A binder for this site has to cover an oily patch without stranding the charges around it. The target, an RNA-binding protein from an unclassified Bacteroidota bacterium (possibly just one domain of it), presents a mostly helical surface where leucine, methionine and phenylalanine lie among acidic and basic side chains. Nothing here has been made or tested in a laboratory: the structures and the effects on binding are all predictions.

Target sequence: MSDELKLKLLLKMMFREMSLDRRFQETKVYGIWESTVGEAVAKRTQNLRVQNGTLYVSVDSSVLRSELQYAKYRLIRLLNSKMRSDAIKDIVFH

The starting binder, a 70-residue minibinder with four helices: MTEKEALDVLRKEIVKAMRKVLKPGEQRYYIRVLGKLSDEQLKKIFREALKEKYPQYTDEDIDLFIKHVR

Each variant is built on the current lead, the best design so far, and compared with it.

## Variant 1

The binder changes A to P at position 17, M to I at 18, V to Q at 33 and Y to F at 54. A17 touches target M14 and M18, binder M18 meets target L10 and M14, V33 meets D3 and L7, and Y54 meets F15 and D21. The predicted effect is strongly negative, and no reliable bound structure emerges. Proline may disrupt helix 1, though the mutations cannot be judged separately.

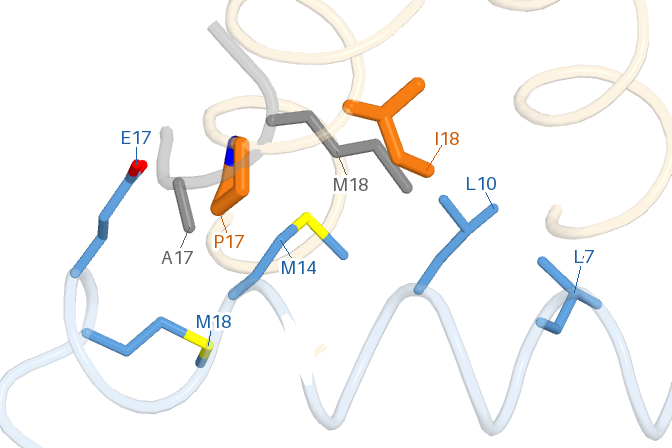
A to P at 17 and M to I at 18 near target L10, M14 and M18, with old side chains gray, new ones orange and target residues blue. In every panel, a dashed line is a polar contact in that particular model; only those that persist from model to model count as bonds in the text.

## Variant 2

Next come I to Y at position 45, E to D at 48 and F to Y at 65. I45 contacts target E4 and K8, E48 forms a salt bridge with K8, and F65 lies against L20, R23 and F24. The calculation heavily disfavors this set. Y65 keeps the same neighbors, but Y45 leaves K8 and D48 hardly reaches it. Poorer packing around that lysine or a partly buried hydroxyl could be responsible.

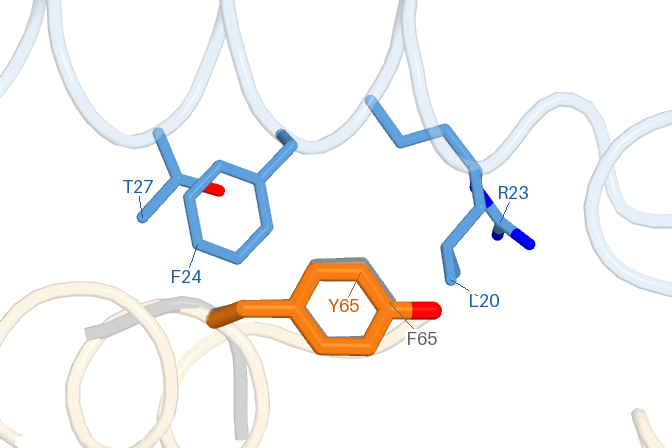
F to Y at 65, with target L20, R23, F24 and T27.

## Variant 3

This variant has A to G at position 49, K to A at 53 and F to R at 65. A49 touches target K12 and F15, K53 touches F15, and F65 covers L20, R23 and F24. A large predicted loss follows, with the binder no longer placed convincingly. Glycine may loosen helix 3, and arginine would bring positive charge into an oily spot beside target R23.

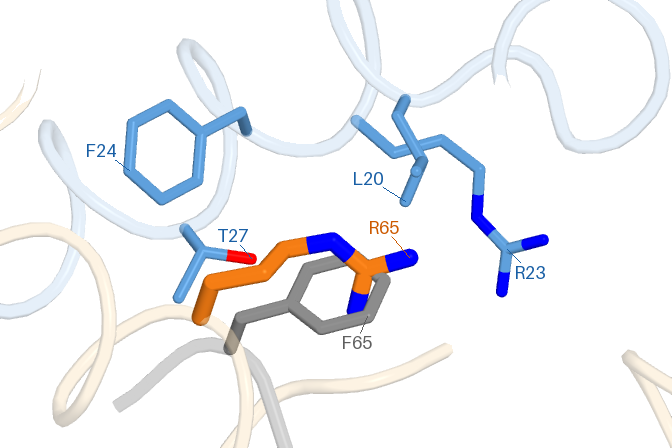
F to R at 65, with target L20, R23, F24 and T27.

## Variant 4

The only mutation is L to V at position 50, where the binder's helix 3 meets target F15, L20 and F24. It is predicted to be helpful and becomes the current lead. V50 retains F15 and F24, while binder Y54 takes up contact with L20. The smaller side chain may let its neighbors settle more closely.

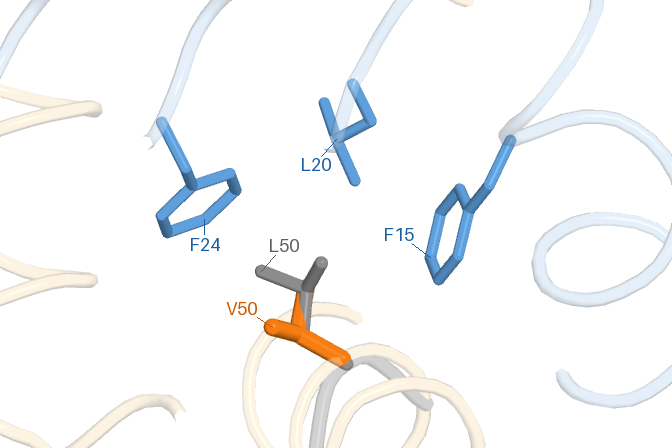
L to V at 50, with target F15, L20 and F24.

## Variant 5

In helix 2, Y to N at position 30 replaces a ring resting on target K6, L7 and L10. The predicted effect is neutral, so the lead stays. N30 touches only L10, and binder Y29 loses packing against D3 and K6. These contacts apparently add little on balance.

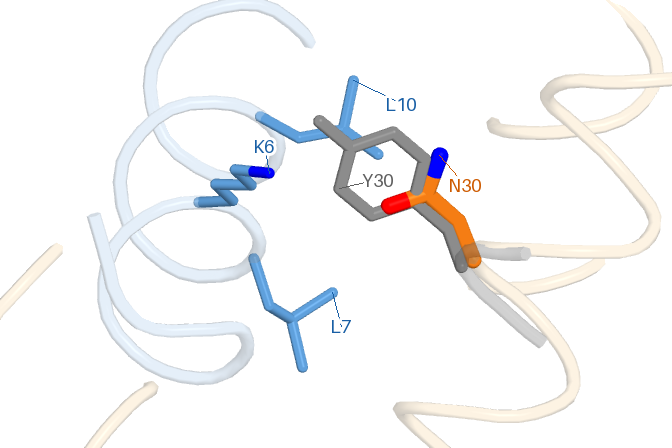
Y to N at 30, with target K6, L7 and L10.

## Variant 6

The mutations are K to E at position 16, Y to E at 57 and R to D at 70. K16 has no stable partner on the target. Y57, in a loop, leans on target F24 and hydrogen-bonds to D21 and Q25, while R70 sits against the like-charged R49. The result is a predicted gain, and all three are carried forward.

E57 gives up D21, keeps F24 and Q25, and forms a salt bridge with target K28. Neither E16 nor D70 makes lasting contact, but the backbone of binder V69 now hydrogen-bonds to target R23. Both the new ion pair and relief of repulsion are plausible contributors.

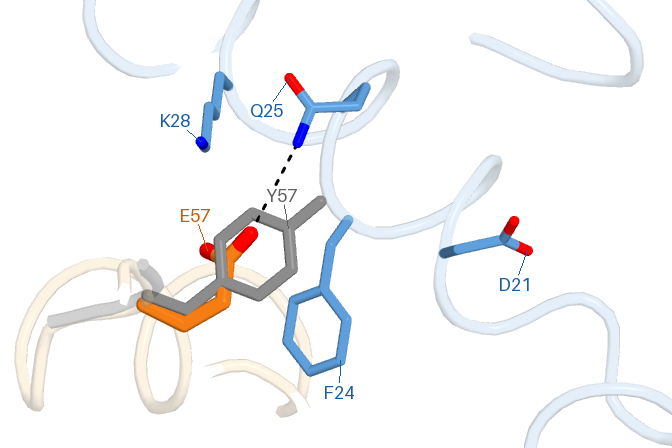
Y to E at 57, with target D21, F24, Q25 and K28.

## Variant 7

Here the binder takes A to H at position 17, Q to H at 41 and V to Q at 69. A17 touches target M14 and M18, Q41 grazes E4, and V69 bonds to R23 through its backbone. The combination is predicted to be harmful. H17 hydrogen-bonds to target E17 and the L10 backbone, H41 to E4, and Q69 to R23. Such bonds may not repay the cost of taking polar groups out of water.

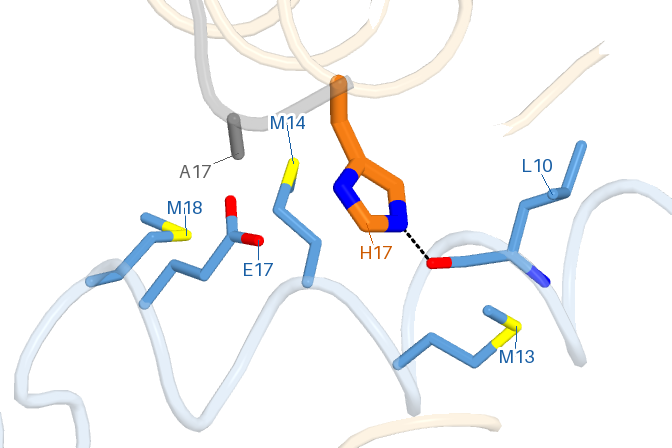
A to H at 17, with target L10, M13, M14, E17 and M18.

## Variant 8

V to I at position 33 enlarges a helix 2 side chain that touches target D3 and L7. The calculation shows no real preference, and valine stays. I33 meets the same residues, so its extra carbon seems to find nothing useful to cover.

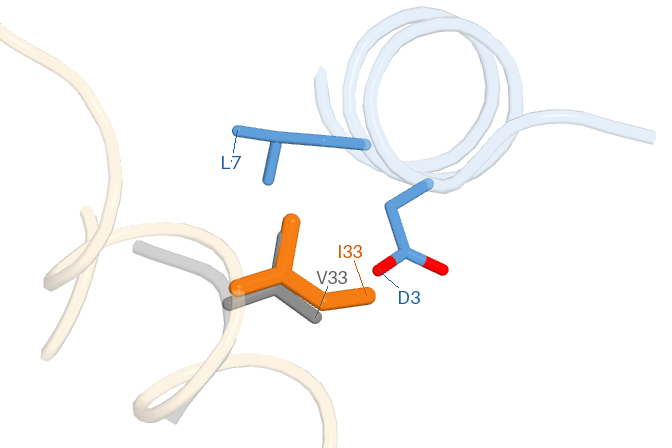
V to I at 33, with target D3 and L7.

## Variant 9

E to D at position 57 shortens the side chain that contacts target F24, Q25 and K28. The predicted effect is negative. D57 keeps the salt bridge with K28 but loses the F24 packing and the hydrogen bond to Q25. Since the charge is unchanged, reach probably matters here.

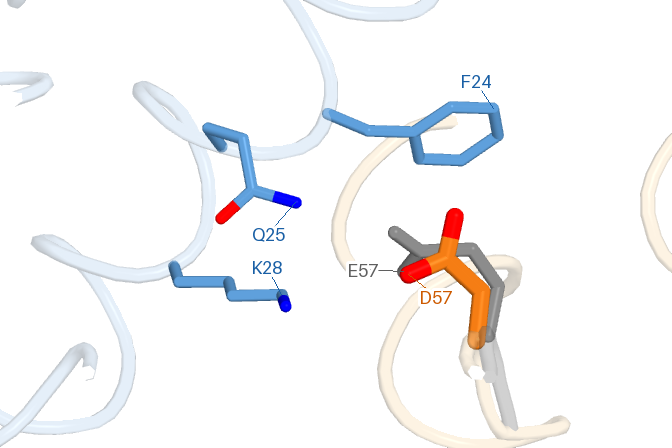
E to D at 57, with target F24, Q25 and K28.

## Variant 10

V to Q at position 33 puts a polar group where valine meets target D3 and L7. This is predicted to be harmless, though no improvement, and is not kept. Q33 touches only D3, while binder L37 shifts from target E4 to L7, perhaps compensating. This mutation alone is unlikely to explain variant 1.

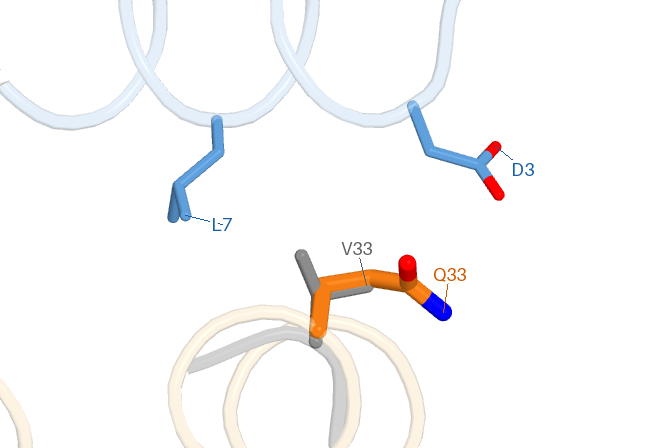
V to Q at 33, with target D3 and L7.

## Variant 11

The changes are Y to M at position 29, E to P at 52, Y to F at 54 and E to Y at 57. Y29 hydrogen-bonds to target D3, E52 pairs with K8 and K12, Y54 contacts F15 and D21, and E57 engages F24, Q25 and K28. Together they give a large predicted loss. F54 stays in place, but M29 disengages, P52 only brushes K12, and Y57 trades Q25 and K28 for D21. Lost salt bridges and a proline in helix 3 are likely costs.

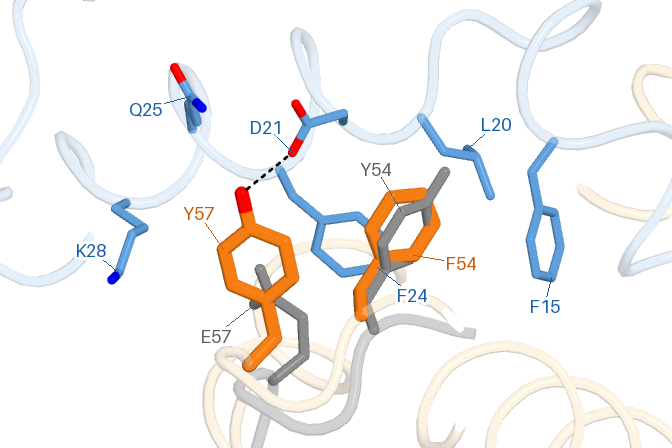
Y to F at 54 and E to Y at 57, with target F15, L20, D21, F24, Q25 and K28.

## Variant 12

This set comprises K to R at position 20, L to K at 22, E to F at 48 and E to F at 57. Binder K20 pairs with target E17, L22 touches L10, E48 pairs with K8, and E57 with K28. The variant is disfavored by the calculation. R20 and K22 keep their partners, while the phenylalanines lie against the lysines without balancing their charge. That may hurt, as may binder L64 leaving target T27 and Y30.

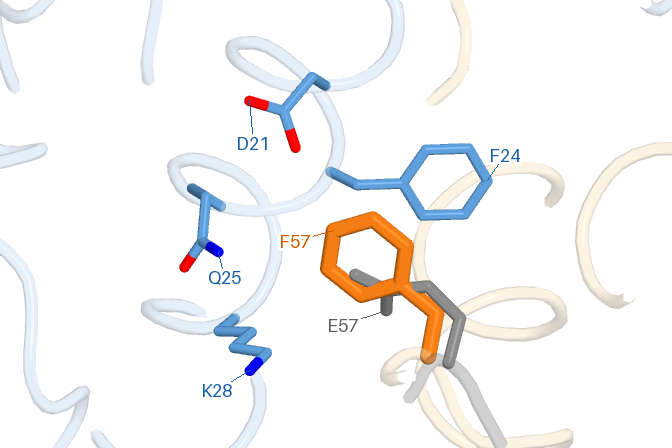
E to F at 57, with target D21, F24, Q25 and K28.

## Variant 13

I to L at position 45 reshapes a helix 3 side chain next to target E4 and K8. The prediction is essentially unchanged, and isoleucine remains. L45 contacts target L7, K8 and L11, and binder L34 and A49 add packing nearby. The contacts look richer and do not explain the lack of benefit.

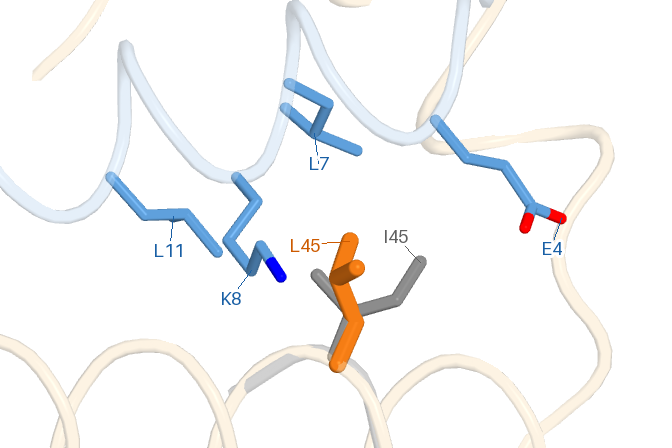
I to L at 45, with target E4, L7, K8 and L11.

## Variant 14

The binder changes I to G at position 14, L to I at 34, I to V at 45 and E to F at 57. I14 rests on target L11 and M18, L34 skims L7, I45 meets E4 and K8, and E57 pairs with K28. The predicted effect is sharply negative. I34 and V45 both reach L7, but G14 leaves L11 and M18, and F57 cannot form the salt bridge. Glycine probably opens a cavity and weakens helix 1, although its share is not isolated.

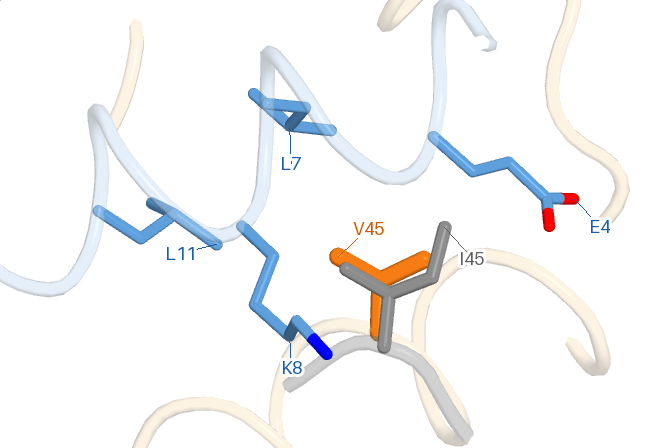
I to V at 45, with target E4, L7, K8 and L11.

## Variant 15

E to D at position 48 shortens a binder residue that forms a salt bridge with target K8. The calculation is indifferent, and the lead stands. D48 scarcely meets K8, but binder E52 still pairs with that lysine, which may make this bridge dispensable. The loss in variant 2 therefore more likely involves its tyrosines.

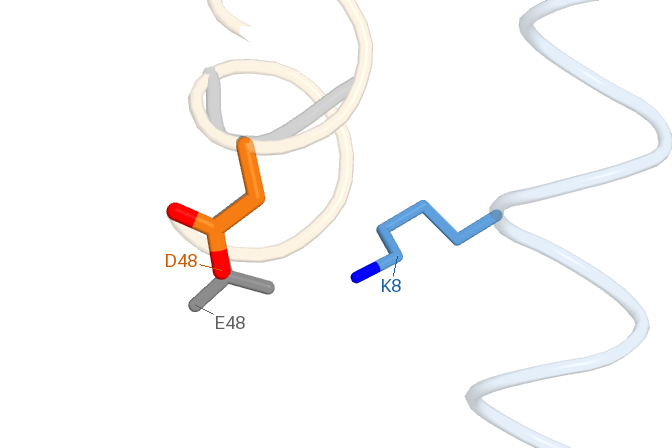
E to D at 48, with target K8.

## Variant 16

I to L at position 45 is joined by H to N at 68 and V to F at 69. I45 touches target E4 and K8, H68 touches target Y30, and the V69 backbone bonds to R23. Neither gain nor loss is predicted, so none is kept. L45 adds L7, N68 holds Y30, and F69 lies against L20 and R23. Binder F46 and V50 lose contact with target F15 and F24 respectively, possibly offsetting the additions.

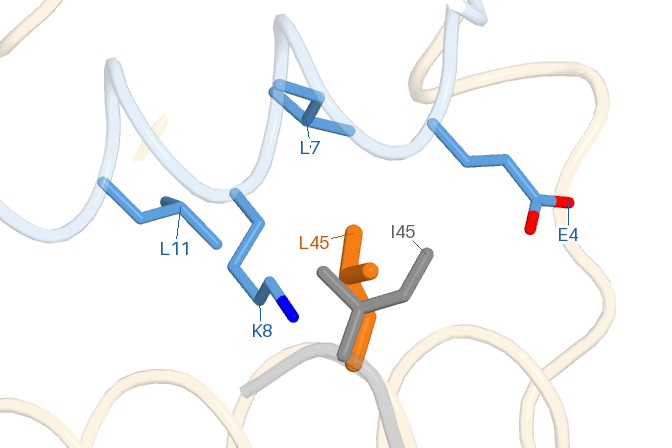
I to L at 45, with target E4, L7, K8 and L11.

## Variant 17

F to N at position 65 replaces the helix 4 ring that spans target L20, R23 and F24. This is predicted to be very harmful. N65 touches only F24, binder L64 leaves target T27 and Y30, and V69 loses its backbone bond to R23. The phenyl ring appears to anchor this end of the binder, consistent with the losses in variants carrying Y or R here.

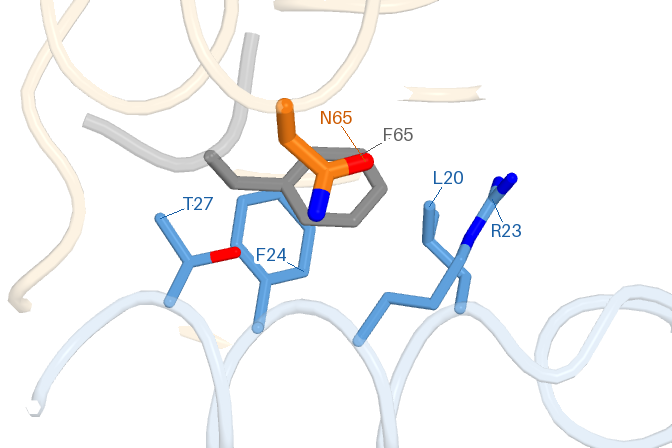
F to N at 65, with target L20, R23, F24 and T27.

## Variant 18

The mutations are I to V at position 14, A to V at 17, Y to N at 30 and K to G at 53. I14 contacts target L11 and M18, A17 meets M14 and M18, binder Y30 covers K6, L7 and L10, and K53 touches F15. The calculation favors this variant, which becomes the current lead.

V14 keeps L11, V17 meets target M14 and E17, and binder E13 now lies against target M18. N30 retains L10, and G53 has no steady partner. The valines may fit helix 1 more snugly to the target, but neither is tried alone. Asparagine at 30 was neutral by itself in an earlier lead.

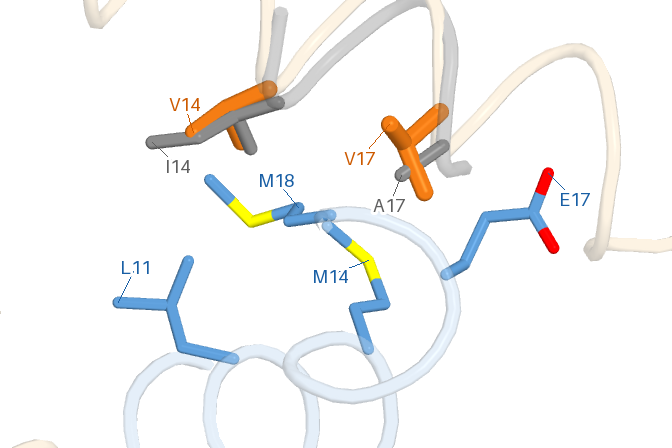
A to V at 17 and I to V at 14, with target L11, M14, E17 and M18.

## What the predictions favor

The best design combines the mutations of variants 4, 6 and 18. It is predicted to be far better than the start, with a confidently modelled interface.

Final sequence: MTEKEALDVLRKEVVEVMRKVLKPGEQRYNIRVLGKLSDEQLKKIFREAVKEGYPQETDEDIDLFIKHVD

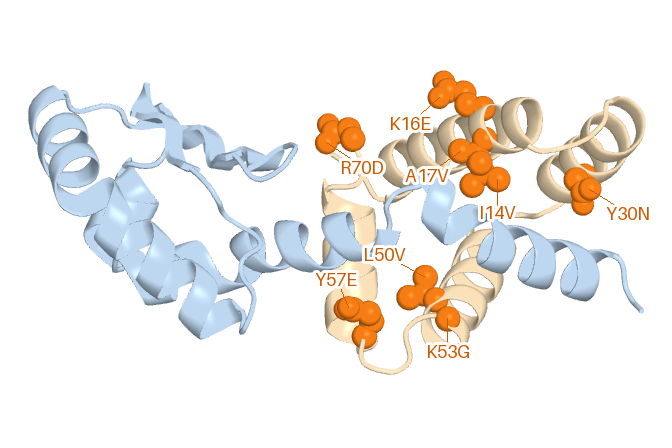
The final complex, with the target pale blue, the binder pale orange and side chains that differ from the start as orange spheres.

The predictions favor a closely fitted nonpolar center. Binder F65 over target L20, R23 and F24 has the clearest support, and valine is preferred to leucine at 50, against F15 and F24. In helix 1, valines at 14 and 17 suit target L11 and M14, though they arrive alongside other mutations.

At the rim, the predictions favor glutamate at 57, long enough to touch target F24 while pairing with K28. Binder E13, K20 and E52 also match target charges, although their individual worth is untested. Binder positions 30, 33, 45 and 48 tolerate the single substitutions tried.

The clearest things to avoid are a small polar residue at 65 and a shorter acid at 57. Evidence from combined mutations also argues against helical prolines, glycine at 14, aromatics at 57 and positive charge at 70 beside target R49. Extra contacts alone do not ensure better predicted binding on this surface.